Mutations in a minibinder against ribosomal-protein-alanine N-acetyltransferase

A lysine projects from a helix, one turn from a glutamate and close to the edge of a β-sheet. It marks the site of interest on the target, a ribosomal-protein-alanine N-acetyltransferase from Bacillaceae.

Target sequence: MDDQQYIFKKMTQQQAEEIAYKWHYPGEYSFYDMEADEEDLEEFLDADQRADDYYVVEENGQLMGFFNFHQKQNGKVEIGLGMKPEYTGKGRGLDFLQAGLELAIKTYCPSAVTLSVAAFNKRAIRLYQKAGFVVVGTFIQNTNGGSYDFVSMEWKLRE

Starting minibinder, 86 residues: MSEEDFEGRLKVRVRDDEGLRLAEDVSAEELESRPFRLFVSVRGRDPETGEPYIRVGLPSREPRRFTAEEVARIRREVLEIVRRER

This is the structural model for those sequences.
Amino acid sequence: MDDQQYIFKKMTQQQAEEIAYKWHYPGEYSFYDMEADEEDLEEFLDADQRADDYYVVEENGQLMGFFNFHQKQNGKVEIGLGMKPEYTGKGRGLDFLQAGLELAIKTYCPSAVTLSVAAFNKRAIRLYQKAGFVVVGTFIQNTNGGSYDFVSMEWKLRE
Amino acid sequence: MSEEDFEGRLKVRVRDDEGLRLAEDVSAEELESRPFRLFVSVRGRDPETGEPYIRVGLPSREPRRFTAEEVARIRREVLEIVRRER
Repeated sequence: MDDQQYIFKKMTQQQAEEIAYKWHYPGEYSFYDMEADEEDLEEFLDADQRADDYYVVEENGQLMGFFNFHQKQNGKVEIGLGMKPEYTGKGRGLDFLQAGLELAIKTYCPSAVTLSVAAFNKRAIRLYQKAGFVVVGTFIQNTNGGSYDFVSMEWKLRE
Repeated sequence: MSEEDFEGRLKVRVRDDEGLRLAEDVSAEELESRPFRLFVSVRGRDPETGEPYIRVGLPSREPRRFTAEEVARIRREVLEIVRRER
């Protein structure tokens, strides 16, 4: 092990509050600030709603990201994720995402991992495709005071 | 606890253009034939708090070829780290 170690631990309330209130993304990516989506914010801040399905990612003892998971009845797990803003745009996203797929596999043993991403976020869509996600649909979601196009993507564990 | 018991808690996966696979499902010949990104994951517990965690390590910054011996060595190194944390 010569370079990178990611440590995944269950999110504490203090960490949830830091992410929810202190993490701010530049420009149009402020769409992803937790305060920009009332339902996401409520879930992040409520320990009972988070249950044991919210994780932080630490590197060298430093909080650098998070993953959250929502299990589906069909054996699939939907994920949400984010890197701390200062870590974004530095070529680390693929490793971060793939480490989180390991977390999903070890924790949930899913048949597939799914996610939804705003259609304007071409950077994230390309990243997910590099990791092996494929587009499986699109939809419109009313959020943040508007209607936004979303892309649904799916990753299947190859056996 | 035997090495095989730790192996149940430790997984090694490789990534190429087709996705993630268990390293044990990829022949030594294939592993040496082209670049892969290697992922090593293990479950552990924080010795001070008892809280469970999952450690995921990436032994190289870039995709590269691996020999079966290198994968075995990396696996042993990760197991040693986990043992020291207990």

The binder's fourth strand pairs with the target's edge strand: binder I54, V56 and L58 form backbone hydrogen bonds with target F8, Y6 and Q4, respectively. Other binder strands face the target helix bearing that lysine, K106, and the glutamate, E102.

All structures and binding changes here come from a computed assessment of each variant's interface, not from measurement. Each variant is made from the template, meaning the best design so far, and compared with it.

1. R61H replaces a binder loop arginine that only grazes target Q4. Is predicted binding increased, decreased or unchanged? Greatly decreased. The variant has no reliable placement on the target. Arginine's charge may suit the nearby target aspartates, but so faint a contact does not explain so large a loss.

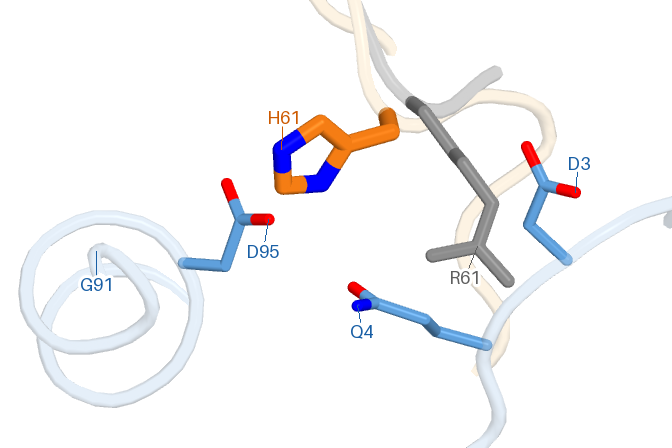
R61H, with the variant laid onto the earlier pose, shows the old side chain in gray, the new one in orange and target D3, Q4, G91 and D95 in blue. These views use one predicted model apiece and draw its polar contacts as dashes; the text follows the consensus of the predictions, so the two can differ.

2. S41Q lengthens a serine in the binder's third strand that touches and hydrogen-bonds to target E102 and K106. Is the variant expected to bind more or less avidly? Far less avidly, it seems. No convincing complex emerges. Glutamine can also form hydrogen bonds, so the likely problem is its size in a close-fitting spot.

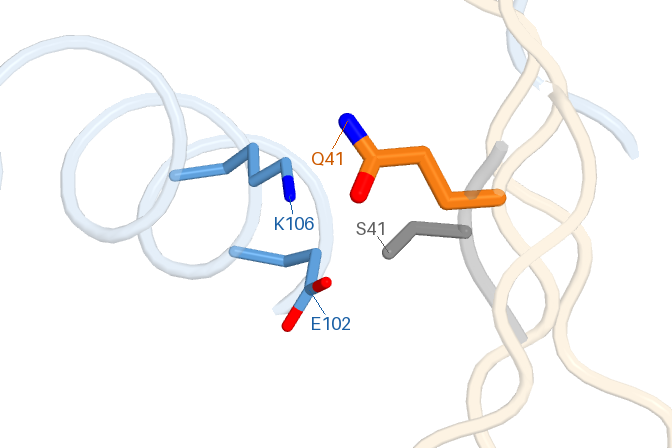
S41Q is shown with target E102 and K106.

3. G8P changes a glycine in the binder's first helix that has no lasting contact with the target. Does it tighten or loosen the modelled complex? It loosens it sharply, leaving the binder's position uncertain. Proline restricts the backbone and lacks an amide hydrogen, so it may distort the binder's own fold.

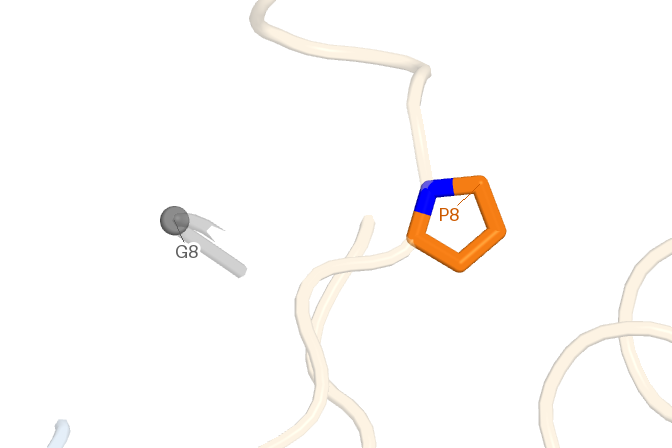
G8P is shown with the variant laid onto the earlier pose and no target residue near enough to draw.

4. K11E reverses the charge of a lysine in the binder's first strand that brushes target K106. True or false: the variant is predicted to outperform the template. True, by a wide margin, and it becomes the template. E11 forms a salt bridge with target K106, although it also lies near the like-charged E102. Elsewhere, binder R55 gains a hydrogen bond to target Q5, and binder I74 settles against target M1. Turning repulsion from K106 into attraction probably outweighs the cost of approaching E102.

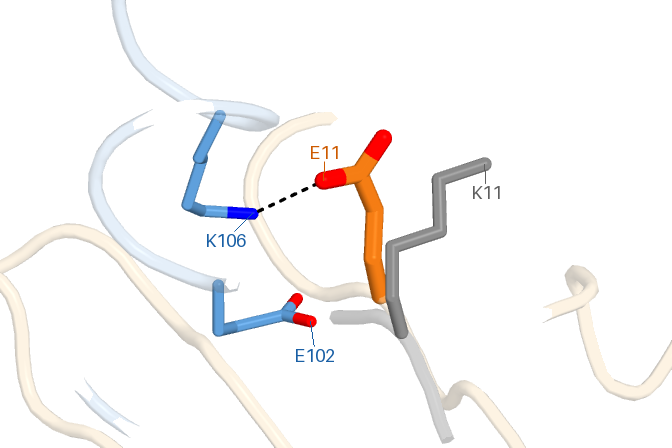
K11E is shown beside target E102 and K106.

5. R61Y puts an aromatic ring in place of the binder's loop arginine, which now lightly touches target Q4 and D95. Can it be regarded as beneficial for predicted binding? No, it is strongly detrimental. Y61 finds no consistent partner. Since histidine also fares badly here, the position may need arginine's positive charge or flexible reach.

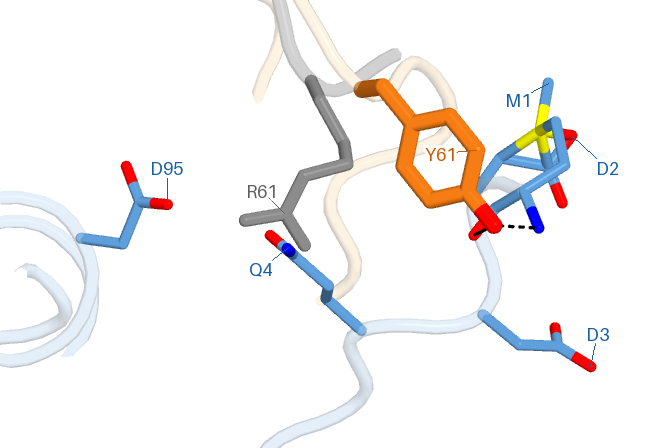
R61Y appears with target M1, D2, D3, Q4 and D95.

6. R13Y replaces an arginine in the binder's first strand that lies against target E102 and I105 and forms a salt bridge with E102. Does it benefit engagement of the target? Yes, predicted binding improves, and the mutation is carried forward. Y13 rests on target K106, as does binder L20, while binder R15 takes up a salt bridge with E102 and meets target W155. Binder E11 no longer sits close to E102. These shifts may more than repay the loss of binder R9's backbone hydrogen bond to K106 and binder R37's salt bridge with target D95.

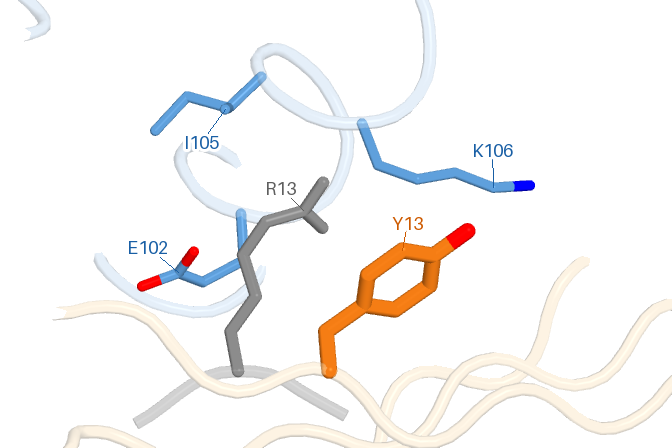
R13Y is drawn with target E102, I105 and K106.

7. I54L moves the branch point of a side chain in the binder's fourth strand, where isoleucine touches target L103 and pairs with the backbone of F8. Does computed binding increase, decrease or stay the same? It decreases greatly. L54 keeps both contacts and adds target K106, but binder L20 loses K106 and binder L58 loses target Q98. The altered shape may disturb the packing around it.

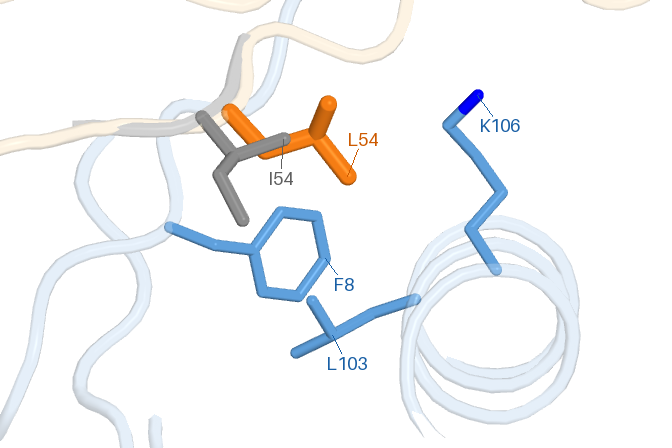
I54L is shown among target F8, L103 and K106.

8. V56W enlarges a valine in the same binder strand, which pairs with target Y6 and nestles among F8, A99 and L103. Should the modelled variant bind more or less avidly? Much less avidly, it appears. It cannot be placed with confidence. Tryptophan is probably too large for this hydrophobic hollow and may force the paired strands apart.

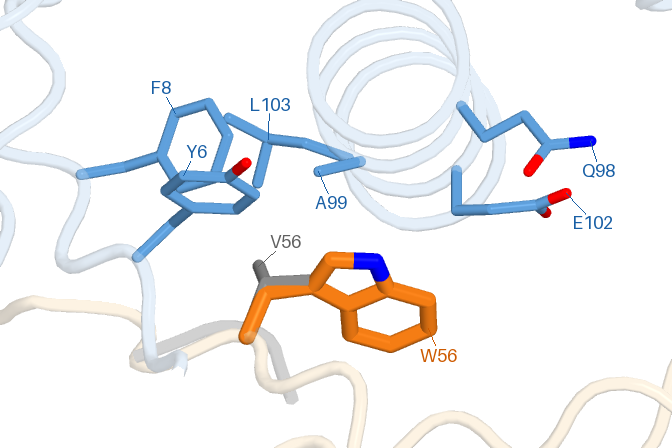
V56W appears with target Y6, F8, Q98, A99, E102 and L103.

9. R15K keeps the charge of an arginine in the binder's first strand that forms a salt bridge with target E102 and lies against I105 and W155. In the model, does the complex tighten or loosen? It loosens markedly. K15 only skims target A131 and W155. Binder Y13 shifts from target K106 to E102, and binder L20 also leaves K106, although binder R37 gains polar bonds to target D95 and Q98. Charge alone seems insufficient without arginine's longer reach and flat guanidinium group.

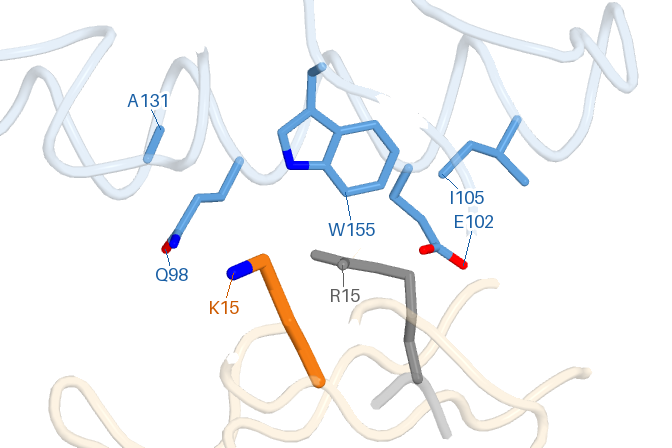
R15K is drawn with target Q98, E102, I105, A131 and W155.

10. R15W exchanges the same binder arginine, with its contacts to target E102, I105 and W155, for a large aromatic residue. True or false: this variant would beat the template in predicted binding. False, it would fall far short. W15 lies against target Q98, L101 and W155, and binder E18 gains a salt bridge with target R158. However, the bridge to E102 is gone, and binder Y13 and L20 again leave K106. Both replacements suggest that R15 holds this part of the interface in position.

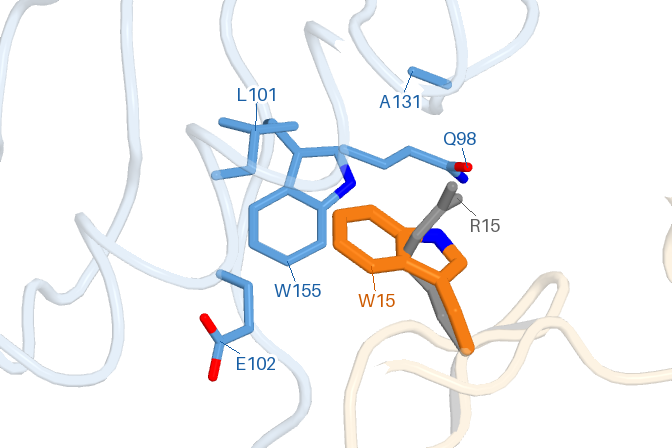
R15W is shown with target Q98, L101, E102, A131 and W155, with the old binder laid onto the new pose.

11. E18R reverses the charge of a binder loop glutamate in slight contact with target R158 and E159. Is that good or bad news for binding? Bad news: predicted binding suffers. R18 only brushes target L157 and R158, while binder S41 gains packing against target K106 and binder R37 loses it against Q98. Repulsion from R158 is plausible, though these loop contacts are weak evidence.

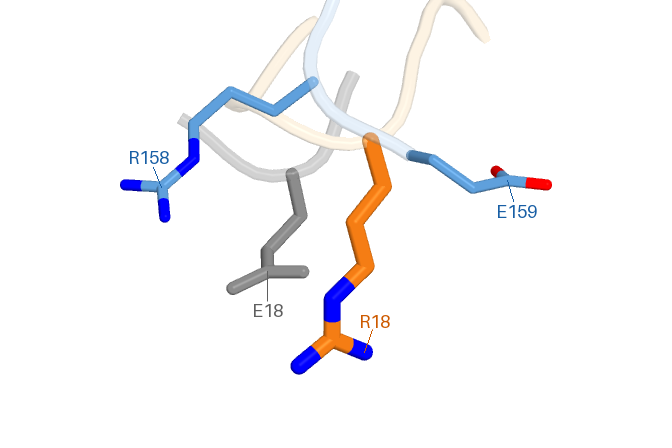
E18R appears beside target R158 and E159.

12. I54S puts a small polar residue in place of the binder isoleucine that pairs with target F8 and touches L103. Can it be counted as beneficial in the model? No, it is highly detrimental. No dependable binding arrangement is found. Serine probably leaves the hydrophobic surface around L103 poorly covered.

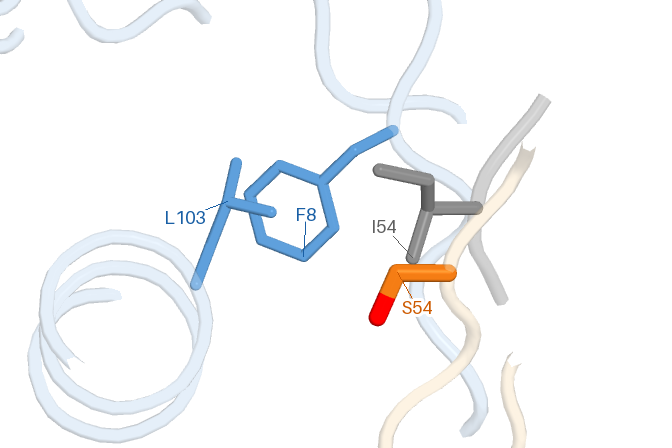
I54S is shown with target F8 and L103.

13. I54F offers the same target partners, F8 and L103, a larger hydrophobic binder residue. Is expected binding increased, decreased or unchanged? Decreased, though less severely than with leucine or serine. F54 retains the backbone bond and the L103 contact, so the contacts do not explain the drop. Isoleucine, the only β-branched residue of the four, may support the strand best.

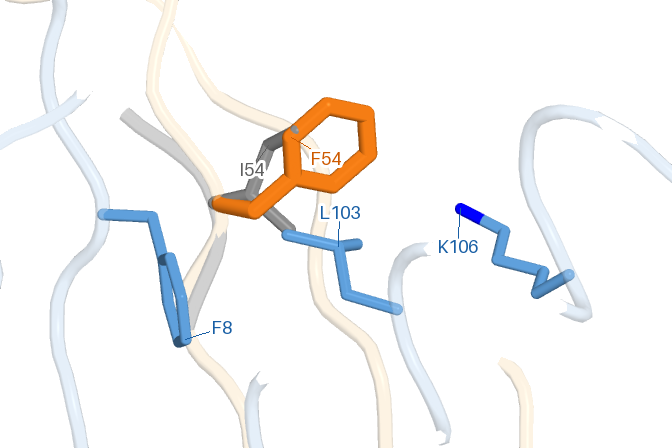
I54F is drawn with target F8, L103 and K106.

14. L58P changes a leucine in the binder's fourth strand that bonds to the backbone of target Q4 and leans on D95, Q98 and A99. Is binding predicted to be more or less avid? Far less avid. The binder has no well-defined position on the target. Proline cannot donate a backbone hydrogen bond and lacks leucine's reach, so it probably harms both strand pairing and packing.

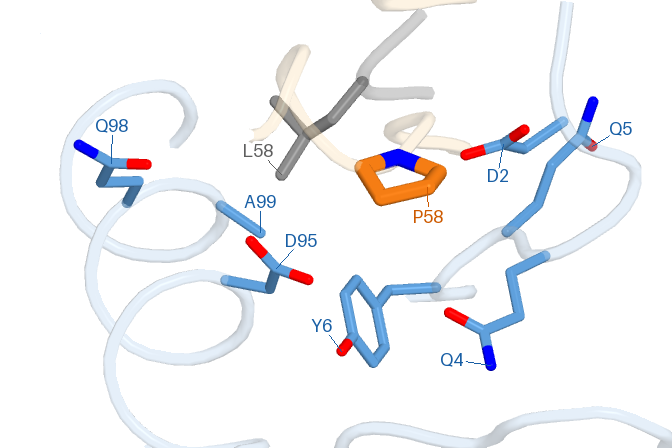
L58P appears with target residues including Q4, Y6, D95, Q98 and A99.

15. F39M swaps a ring in the binder's third strand, lying against target E102 and K106, for a flexible chain. Does the computed complex tighten or loosen? It tightens, and this variant becomes the template. M39 keeps both partners, and binder R37 gains contact with E102. Methionine may fit better along the nonpolar stems of these charged residues while leaving room for R37.

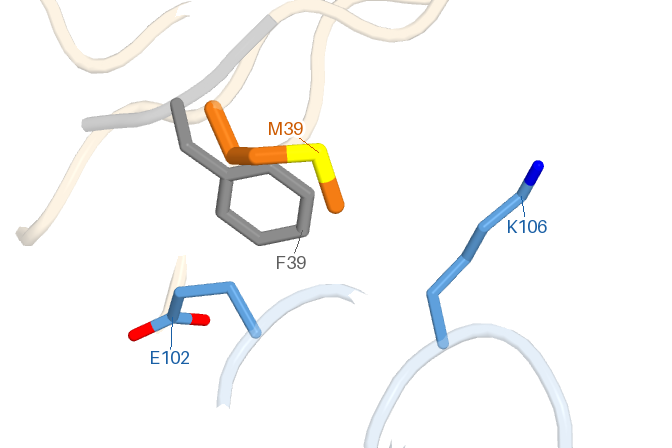
F39M is shown with target E102 and K106.

16. E70R reverses a charge in the binder's third helix, at a position with no persistent target contact. True or false: the variant is expected to bind better than the template. False, it is expected to bind far worse. R70 also lacks a steady partner, and binder E51 loses contact with target K9. An indirect effect on the binder's shape or charge balance is possible, but the contacts leave the cause unclear.

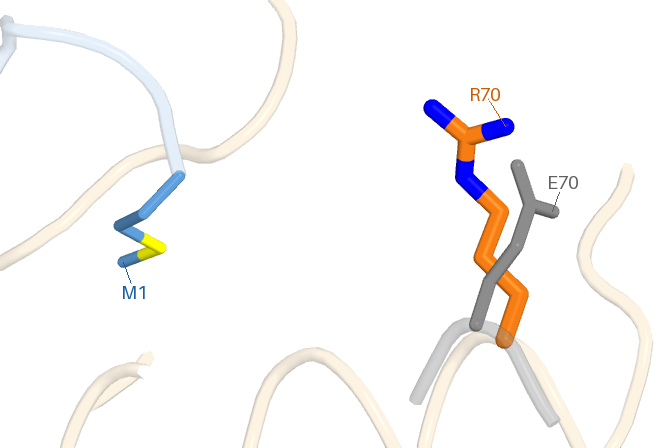
E70R is drawn with target M1.

17. L58P is now made in the template carrying M39, where binder L58 pairs with target Q4 and touches Q98 and A99. Is it good or bad news in this setting? Bad news: predicted binding falls steeply. Once more, no trustworthy complex results, which suggests that proline suits this strand poorly with either residue at binder position 39.

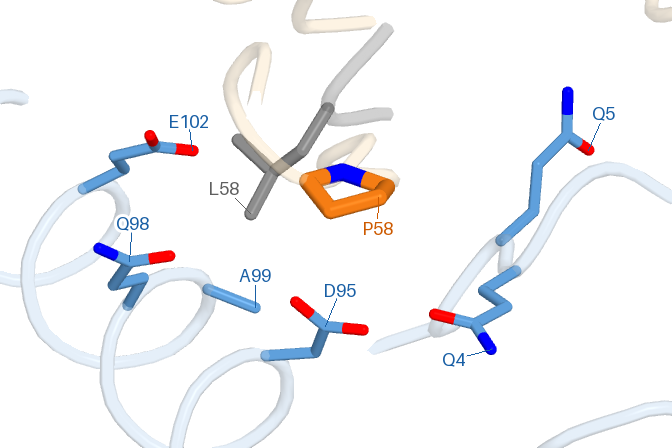
L58P is shown with target Q4, Q5, D95, Q98, A99 and E102.

The best design overall carries K11E, R13Y and F39M. Its interface is modelled with confidence, and its predicted binding is far better than that of the starting design.

Final sequence: MSEEDFEGRLEVYVRDDEGLRLAEDVSAEELESRPFRLMVSVRGRDPETGEPYIRVGLPSREPRRFTAEEVARIRREVLEIVRRER

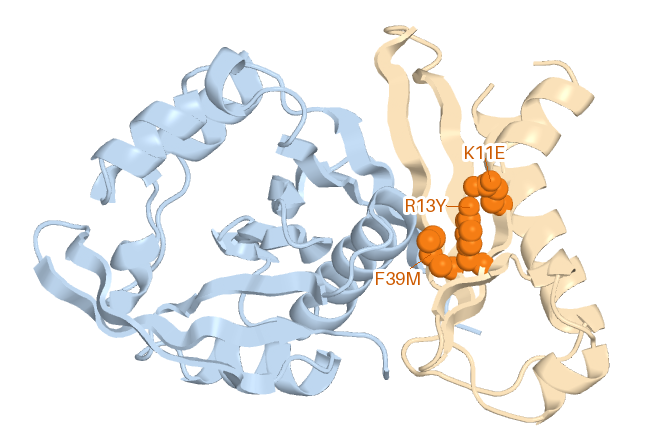
The whole final complex is shown with the target in pale blue, the binder in pale orange and the side chains that differ from the start as orange spheres.

The predictions favor a binder that extends the target's sheet along Q4, Y6 and F8 and fits hydrophobic side chains against the adjoining helix. Here that means isoleucine at binder position 54 against target L103, a compact valine at 56 among F8, A99 and L103, and leucine at 58 against Q98 and A99.

Around target K106 and E102, they favor complementary charge combined with close packing. K106 is best met by glutamate at binder position 11, tyrosine at 13 and a small hydrogen-bonding serine at 41. A flexible methionine at binder position 39 covers both target residues, and arginine at 15 pairs with E102 while reaching target I105 and W155. In the binder's loops, glutamate at 18 and arginine at 61 are preferred, forming salt bridges in the final model with target R158 and D95, respectively.

The predictions disfavor proline at binder positions 8 and 58, added bulk at 41 and 56, and charge reversal at 18 and 70. They also advise against assuming that a similar residue will serve, since leucine at 54 and lysine at 15 both carry a large predicted cost.